# Nanobody contacts on a helix-and-loop face of a DinB-like protein

## The lysine at the center of the site

One lysine on a target helix meets the starting binder in three ways: a tryptophan lies against it, a glutamate pairs with its charge, and a backbone group hydrogen-bonds to it. The target is a DinB-like domain-containing protein from Spirochaetota, and the sequence shown may be one domain of it. The binder is a nanobody (VHH). Structures and outcomes here are all computed predictions; none has been measured.

Target sequence: MSFYTIKNELELFYDTLYEYEDLILQIPKKIIDYRPDTDSWTIREHIAHTADKELSEYITFISSITIQSTVDNDNFLACRKYDLNNIYNILDQIRKTRSLLYKQIKWINQNEWDSIFIGKTTGLRKPLTVWLDNFSNHGHEHLDYIKRNIKIWYEKNFSA

Starting binder, the first parent sequence: QVQLQESGGGLVQAGGSLRLSCAASGSPIYSNLVTWYRQAPGKQREWVATMISRSTLFYASSVEGRFTLSRDNAKNTVYLQMNSLKPEDTAVYYCNLYEGQDDYWGQGTQVTVSS

This is the structural model for those sequences.
Amino acid sequence: MSFYTIKNELELFYDTLYEYEDLILQIPKKIIDYRPDTDSWTIREHIAHTADKELSEYITFISSITIQSTVDNDNFLACRKYDLNNIYNILDQIRKTRSLLYKQIKWINQNEWDSIFIGKTTGLRKPLTVWLDNFSNHGHEHLDYIKRNIKIWYEKNFSA
Amino acid sequence: QVQLQESGGGLVQAGGSLRLSCAASGSPIYSNLVTWYRQAPGKQREWVATMISRSTLFYASSVEGRFTLSRDNAKNTVYLQMNSLKPEDTAVYYCNLYEGQDDYWGQGTQVTVSS
């Protein structure tokens, strides 16, 4: 993966944060907890999952690039830094985690990107480029689900 | 005080076009959620399209590909361009602005599509 491709992914990833904020801050609060069907998540659940997963992935990233990677990643719920009932806290956690990741990534020499591997010491590790792509795709996937929930709510609800 | 004024409705032949306008005062449209609904006689009010703040647009399946939202920030106005109109599009079209957890409504504008 070329330098230009990796840089574009970081920019797109950061830009999707603004889209999360625009959608969540502007829609009626009653849509946030709407569940389209029994097998679907609410918008709140998607955002909370995104916050939790991205924090867990960031901890794994830090552990992978430091010699002193003894951090226990199994209890990420104990590391949660937001109030689940406050949607703005959840968004703030996403912003903080992505900002920390971006800051770390921009200091890594371009020549080293394909030789840096991310993953738990007891699990499968991936090159940094693959790991970043997966990180970005996960965020984008949940954004698409949020958009789908909004559309379904409007199509099935006749009063604003 | 937030106020909305819809305009642009009228009578048009099937296959024709109309552009509806929703002009707002008392609150900027670019930082708020603007929604078009429509209501035909004897039917429930139906969602048509929603513009969220900067660039996210949603369309009901029944109008997607035929209707287009746009805005003019200088005029504080949202537009609904309606193309390939069908008789089933006949309704009173209402603009709604969602701001500060409150809904604000216009008076509605009549669209009639003859076959």

Residues are numbered sequentially along each chain, not by an antibody scheme. The lysine is target K151. Binder W47 covers it along with target Y154 and E155, binder E64 forms the salt bridge, and the backbone of binder Y59 supplies the hydrogen bond. Binder S61 hydrogen-bonds to target E155. Elsewhere, CDR2 lies along target D22, L23 and Q26, while CDR1 and CDR3 reach target I27 and P28.

## The I27–P28 loop and the Y154 side

Step 1 combines L33I, Y59N, Y98Q and D103R. In the parent sequence, L33 in CDR1 sits against target I27, Y98 in CDR3 against P28, and D103 in CDR3 against A160, while the backbone of Y59 in CDR2 bonds to K151. In the four-mutation variant, the interaction with the target is predicted to be weakened, and the parent is kept. I33 still covers I27 and adds Q26, and N59 keeps the backbone bond. Q98, however, only grazes P28, R103 has just a slight contact with F158, and framework W105 loses A160. Polar glutamine probably suits the greasy proline less well than tyrosine does, though the four mutations are not separated.

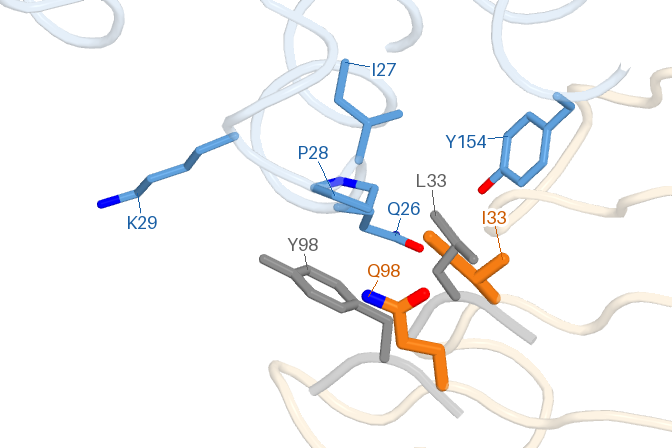
Close-up of L33I and Y98Q, old side chains gray and new ones orange, with target residues Q26, I27, P28, K29 and Y154 in blue. These views use one predicted model apiece and draw its polar contacts as dashes; a bond that most other predictions lack is treated as absent in the text.

Step 2 pairs T50W with D103V. T50, in CDR2, makes only slight contact with target Y154, and D103 lies against A160. If T50W and D103V are tested together, the prediction is that they come out far behind the parent sequence, which stays in place. The model does not settle on a reliable placement for this variant, so its new contacts cannot be read. One plausible reason is bulk: tryptophan is much larger than the threonine it replaces.

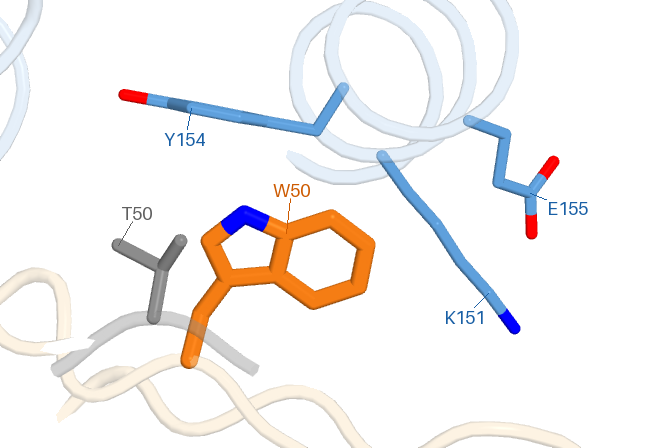
Close-up of T50W, with target residues K151, Y154 and E155.

Step 3 brings together T50I, S53F, Y59Q and N96F. T50 brushes Y154, S53 in CDR2 sits against target Q26, the backbone of Y59 bonds to K151, and N96 in CDR3 has a marginal contact with A160. The variant shows greatly reduced predicted binding to the target, and the parent is unchanged. Again no trustworthy arrangement emerges. S53F may contribute, since it puts a large greasy ring where a small polar residue met a polar glutamine, but the effect cannot be assigned to one mutation.

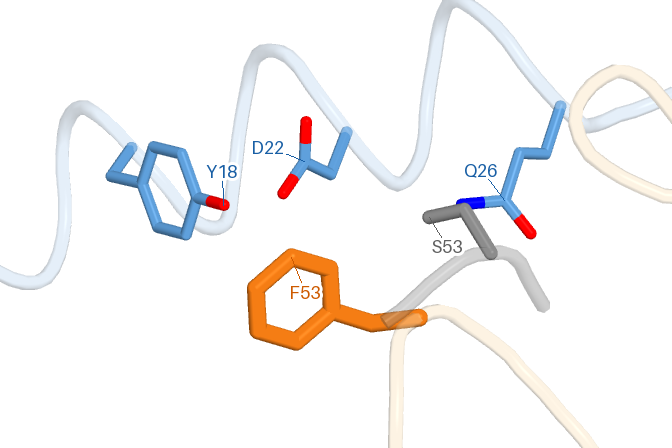
Close-up of S53F, with target residues Y18, D22 and Q26.

## The helix face at E19, D22 and L23

Step 4 joins S31T, L33M, S55R and T56I. S31 in CDR1 barely reaches Q26, L33 covers I27, S55 in CDR2 has no steady contact, and T56 in CDR2 lies against L23. For this variant, predicted affinity for the target rises relative to the parent sequence, so all four mutations are carried forward. M33 now covers both I27 and P28, and I56 covers E19 and L23. T31 and R55 gain nothing steady. There are losses too: I52 leaves L23, and R54 gives up its salt bridge with D22. The larger, greasier I56 probably helps against L23, but the mutations arrive together.

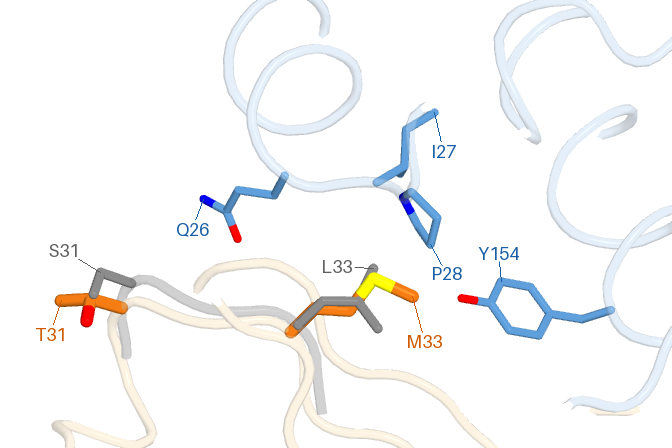
Close-up of S31T and L33M, with target residues Q26, I27, P28 and Y154.

Step 5 tests S53R with I56T, the second restoring the earlier threonine. In the new parent, S53 hydrogen-bonds to D22 and I56 covers E19 and L23. In the S53R and I56T variant, the interaction with the target is predicted to be greatly weakened, and the parent stands. The binder's position is left uncertain, so no replacement contacts can be described. Arginine's charge should in principle suit D22, so the contacts do not explain the size of the drop.

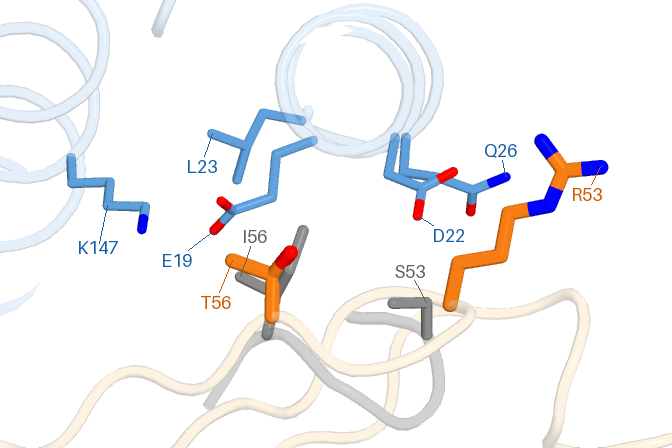
Close-up of S53R and I56T, with target residues E19, D22, L23, Q26 and K147.

Step 6 contains T31W, F58A, Y59E and D103E. T31 grazes Q26, F58 in CDR2 covers L23, K147 and I150, the Y59 backbone holds K151, and D103 now has no steady contact. If these four are tested together, they are predicted to come out far behind the parent sequence, which is retained. The modelled complex is too uncertain to show what the new residues touch. F58A probably matters, because alanine is too small to replace phenylalanine's greasy surface.

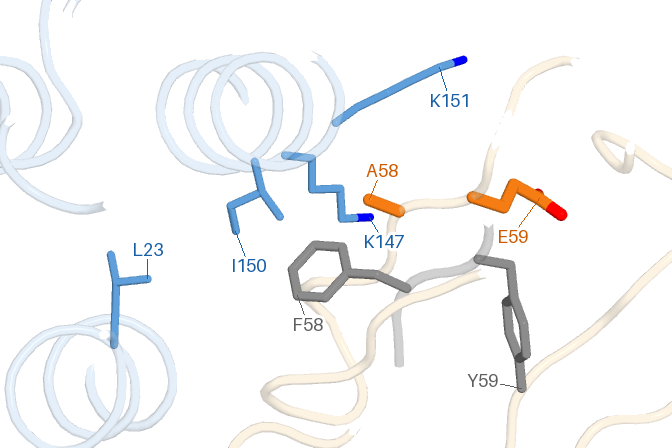
Close-up of F58A and Y59E, with target residues L23, K147, I150 and K151.

Step 7 changes I52K and I56L. I52 in CDR2 lies against Q26, and I56 against E19 and L23. The variant shows greatly reduced predicted binding to the target, and neither mutation is kept. Its placement is unresolved. I52K puts a charge where a greasy side chain sat, which is a likely but unisolated cause.

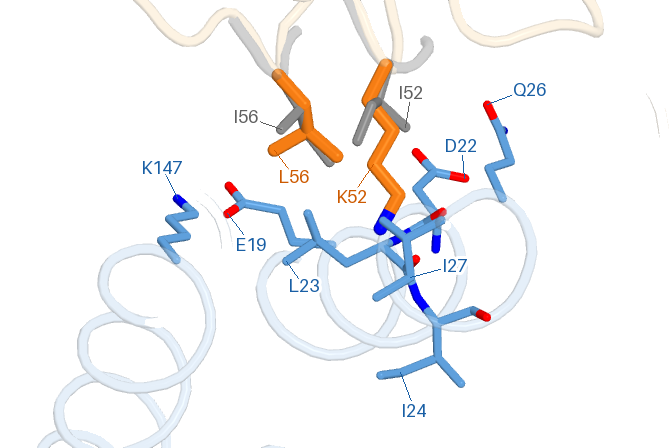
Close-up of I52K and I56L, with the variant laid onto the earlier design's pose and target residues E19, D22, L23, I24, Q26, I27 and K147 drawn.

## P28 and the tip of CDR3

Step 8 combines Y98L and G100N, both in CDR3. Y98 covers P28, while G100 touches nothing steadily. For this variant, predicted affinity for the target rises relative to the parent sequence, and both mutations are carried forward. L98 still covers P28, and N100 remains without a steady contact. Neighboring Q101 now lies against P28, and its side chain hydrogen-bonds to the backbone of I27 and K29, while S53 loses its bond to D22. The new Q101 contacts are the likeliest source of the gain, though which mutation prompts them is unknown.

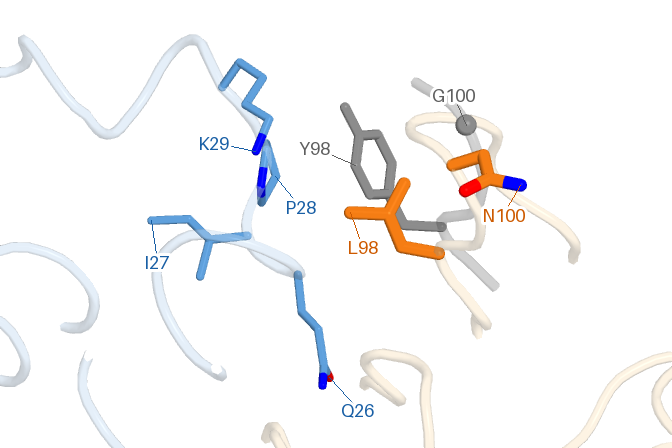
Close-up of Y98L and G100N, with target residues Q26, I27, P28 and K29.

Step 9 groups T31N, I56L, Y59F and L98N. T31 grazes Q26, I56 covers E19 and L23, the Y59 backbone bonds to K151, and L98 covers P28. In this variant, the interaction with the target is predicted to be weakened, and the parent remains. N31 behaves like T31, and L56 trades E19 for K147. F59 loses the backbone bond, N98 slips from P28 to a faint contact with Q26, and Q101 loses its bond to I27 and its packing against K29. Polar asparagine is probably a poor match for P28.

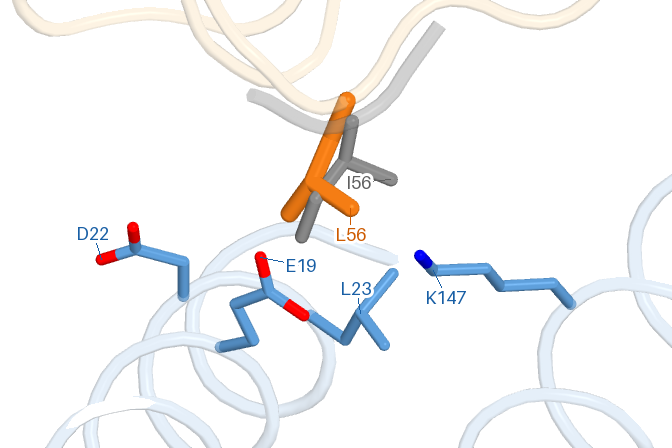
Close-up of I56L, with target residues E19, D22, L23 and K147.

## The K147–I150 patch and its neighbors

Step 10 tests I56V, F58V and Y59E. I56 covers E19 and L23, F58 covers L23, K147 and I150, and the Y59 backbone holds K151. If tested together, these mutations are predicted to come out far behind the parent sequence, and none is kept. V56 touches E19 and K147 but not L23, V58 touches K147 and K151 but not I150, and E59 merely grazes K151. S53 gains packing against D22 and S61 a hydrogen bond to K151, but Q101 leaves P28. The smaller valines probably cover less of the greasy L23 and I150.

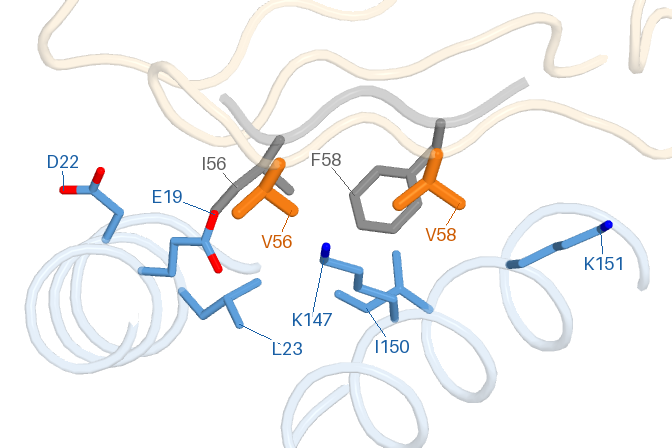
Close-up of I56V and F58V, with target residues E19, D22, L23, K147, I150 and K151.

Step 11 joins Y30S, R54A and F58L. Y30 in CDR1 and R54 in CDR2 have no steady contact, and F58 covers L23, K147 and I150. The variant shows improved predicted binding to the target, so all three mutations are carried forward. L58 keeps K147 and I150 but gives up L23. The T31 backbone now hydrogen-bonds to Q26, and S53 both bonds to D22 and lies against it. M33 loses I27, and I52 loses a contact with D22. The added polar contacts may outweigh these losses, but no single mutation can be credited.

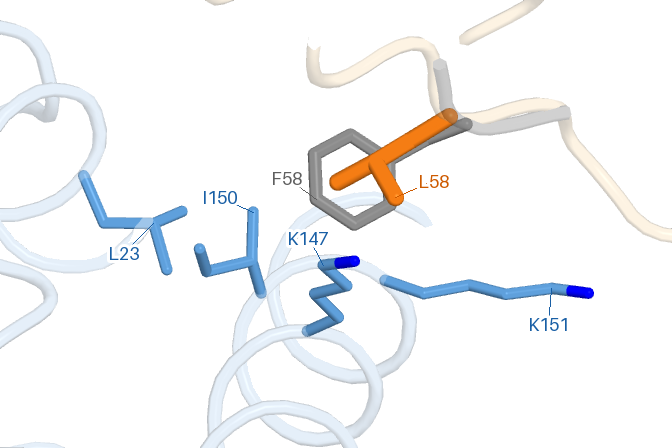
Close-up of F58L, with target residues L23, K147, I150 and K151.

Step 12 contains T35V, R55L and I56Y. T35 in CDR1 has a slight contact with Y154. R55 now lies against Y18 and E19 and forms a salt bridge with D22, and I56 covers E19, L23 and K147. For this variant, predicted affinity for the target falls far below that of the parent sequence, which is kept. The model gives no dependable view of the new contacts. R55L removes the charge that pairs with D22, a probable part of the loss.

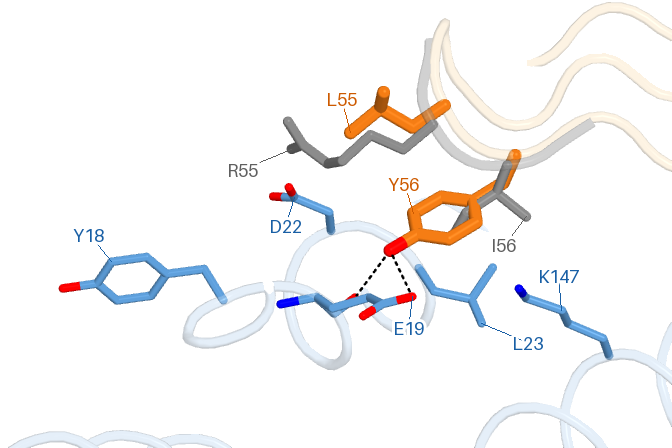
Close-up of R55L and I56Y, with target residues Y18, E19, D22, L23 and K147.

## From D22 across to P28

Step 13 combines I52L, S53A and L98A. I52 covers L23, Q26 and I27, S53 bonds to D22 and lies against it, and L98 covers P28. In this variant, the interaction with the target is predicted to be greatly weakened, and the parent stays. L52 loses L23. A53 still touches D22 and gains a backbone bond to Q26, but loses the hydrogen bond to D22. A98 reaches nothing steadily, and Q101 loses its bonds to I27 and K29. Alanine is probably too small at position 98 to cover P28, though three changes act at once.

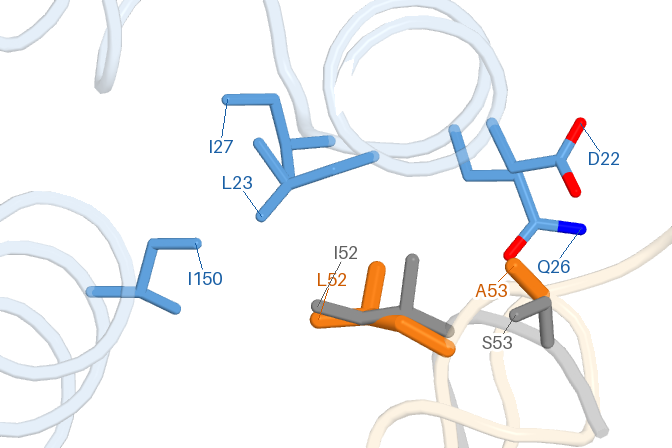
Close-up of I52L and S53A, with target residues D22, L23, Q26, I27 and I150.

Step 14 pairs I56V with L98W. I56 covers E19, L23 and K147, and L98 covers P28. If tested, the pair is predicted to come out behind the parent sequence, which is unchanged. V56 loses K147, while W98 still covers P28 and M33 regains I27. Q101, however, loses both backbone-directed hydrogen bonds and its packing against K29. The bulk of tryptophan may disturb Q101, but I56V could also contribute.

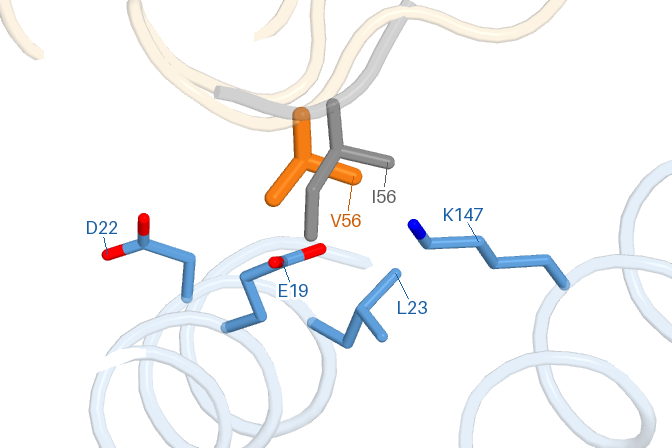
Close-up of I56V, with target residues E19, D22, L23 and K147.

Step 15 tests T31A and I56Y. The T31 backbone bonds to Q26, and I56 covers E19, L23 and K147. The variant shows greatly reduced predicted binding to the target, and the parent is retained. Y56 keeps all three contacts and adds a hydrogen bond to E19. A31 only grazes Q26, S53 no longer lies against D22, and Q101 loses its bond to I27. These mixed changes do not fully explain so large a drop.

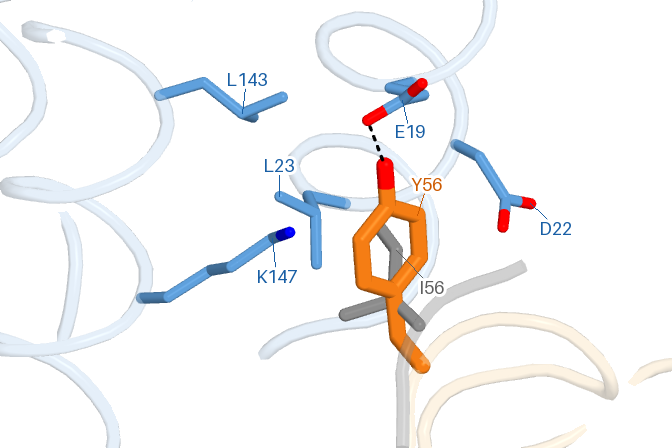
Close-up of I56Y, with target residues E19, D22, L23, L143 and K147.

## The complete interface

The overall best is the parent left standing after step 15, the sequence formed at step 11. It is predicted to bind far better than the starting binder. It carries Y30S, S31T, L33M, R54A, S55R, T56I, F58L, Y98L and G100N.

Final binder sequence: QVQLQESGGGLVQAGGSLRLSCAASGSPISTNMVTWYRQAPGKQREWVATMISARILLYASSVEGRFTLSRDNAKNTVYLQMNSLKPEDTAVYYCNLLENQDDYWGQGTQVTVSS

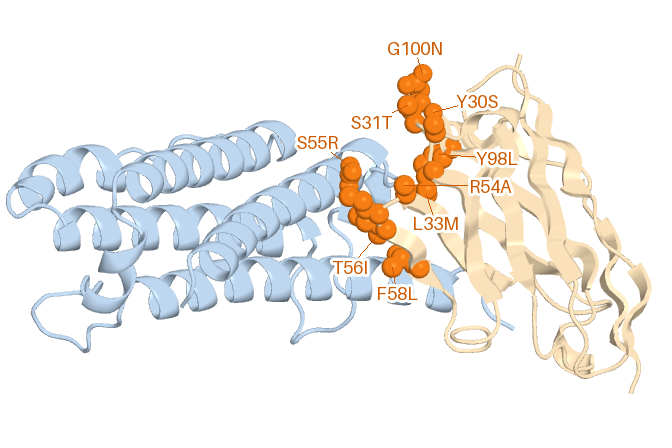
The whole final complex, with the target pale blue, the binder pale orange, and side chains that differ from the start shown as orange spheres.

## What this target wants from a binder

The predictions favor a greasy CDR2 surface with polar groups at its edge. Isoleucine at 56 suits E19, L23 and K147; threonine, leucine, valine and tyrosine all appear in weaker variants, though never alone. Leucine at 58 keeps K147 and I150 covered, whereas alanine and valine accompany large losses. Isoleucine is favored at 52 over lysine or leucine.

Near D22, the predictions favor a small hydroxyl side chain at 53 and a positive charge at 55. Phenylalanine, arginine and alanine at 53 all coincide with large drops, again alongside other mutations. In CDR3, leucine at 98 suits P28, and Q101 should stay free to reach the backbone of I27 and K29. Polar residues, alanine and tryptophan at 98 are best avoided.

Around K151 and E155, W47, S61 and E64 provide contacts that are never tested by mutation, so keeping them is the cautious choice. Every replacement of Y59 sits in a weaker variant, but its separate effect is unresolved, as are those of changes at 50 and 103. A useful next test would make these mutations one at a time.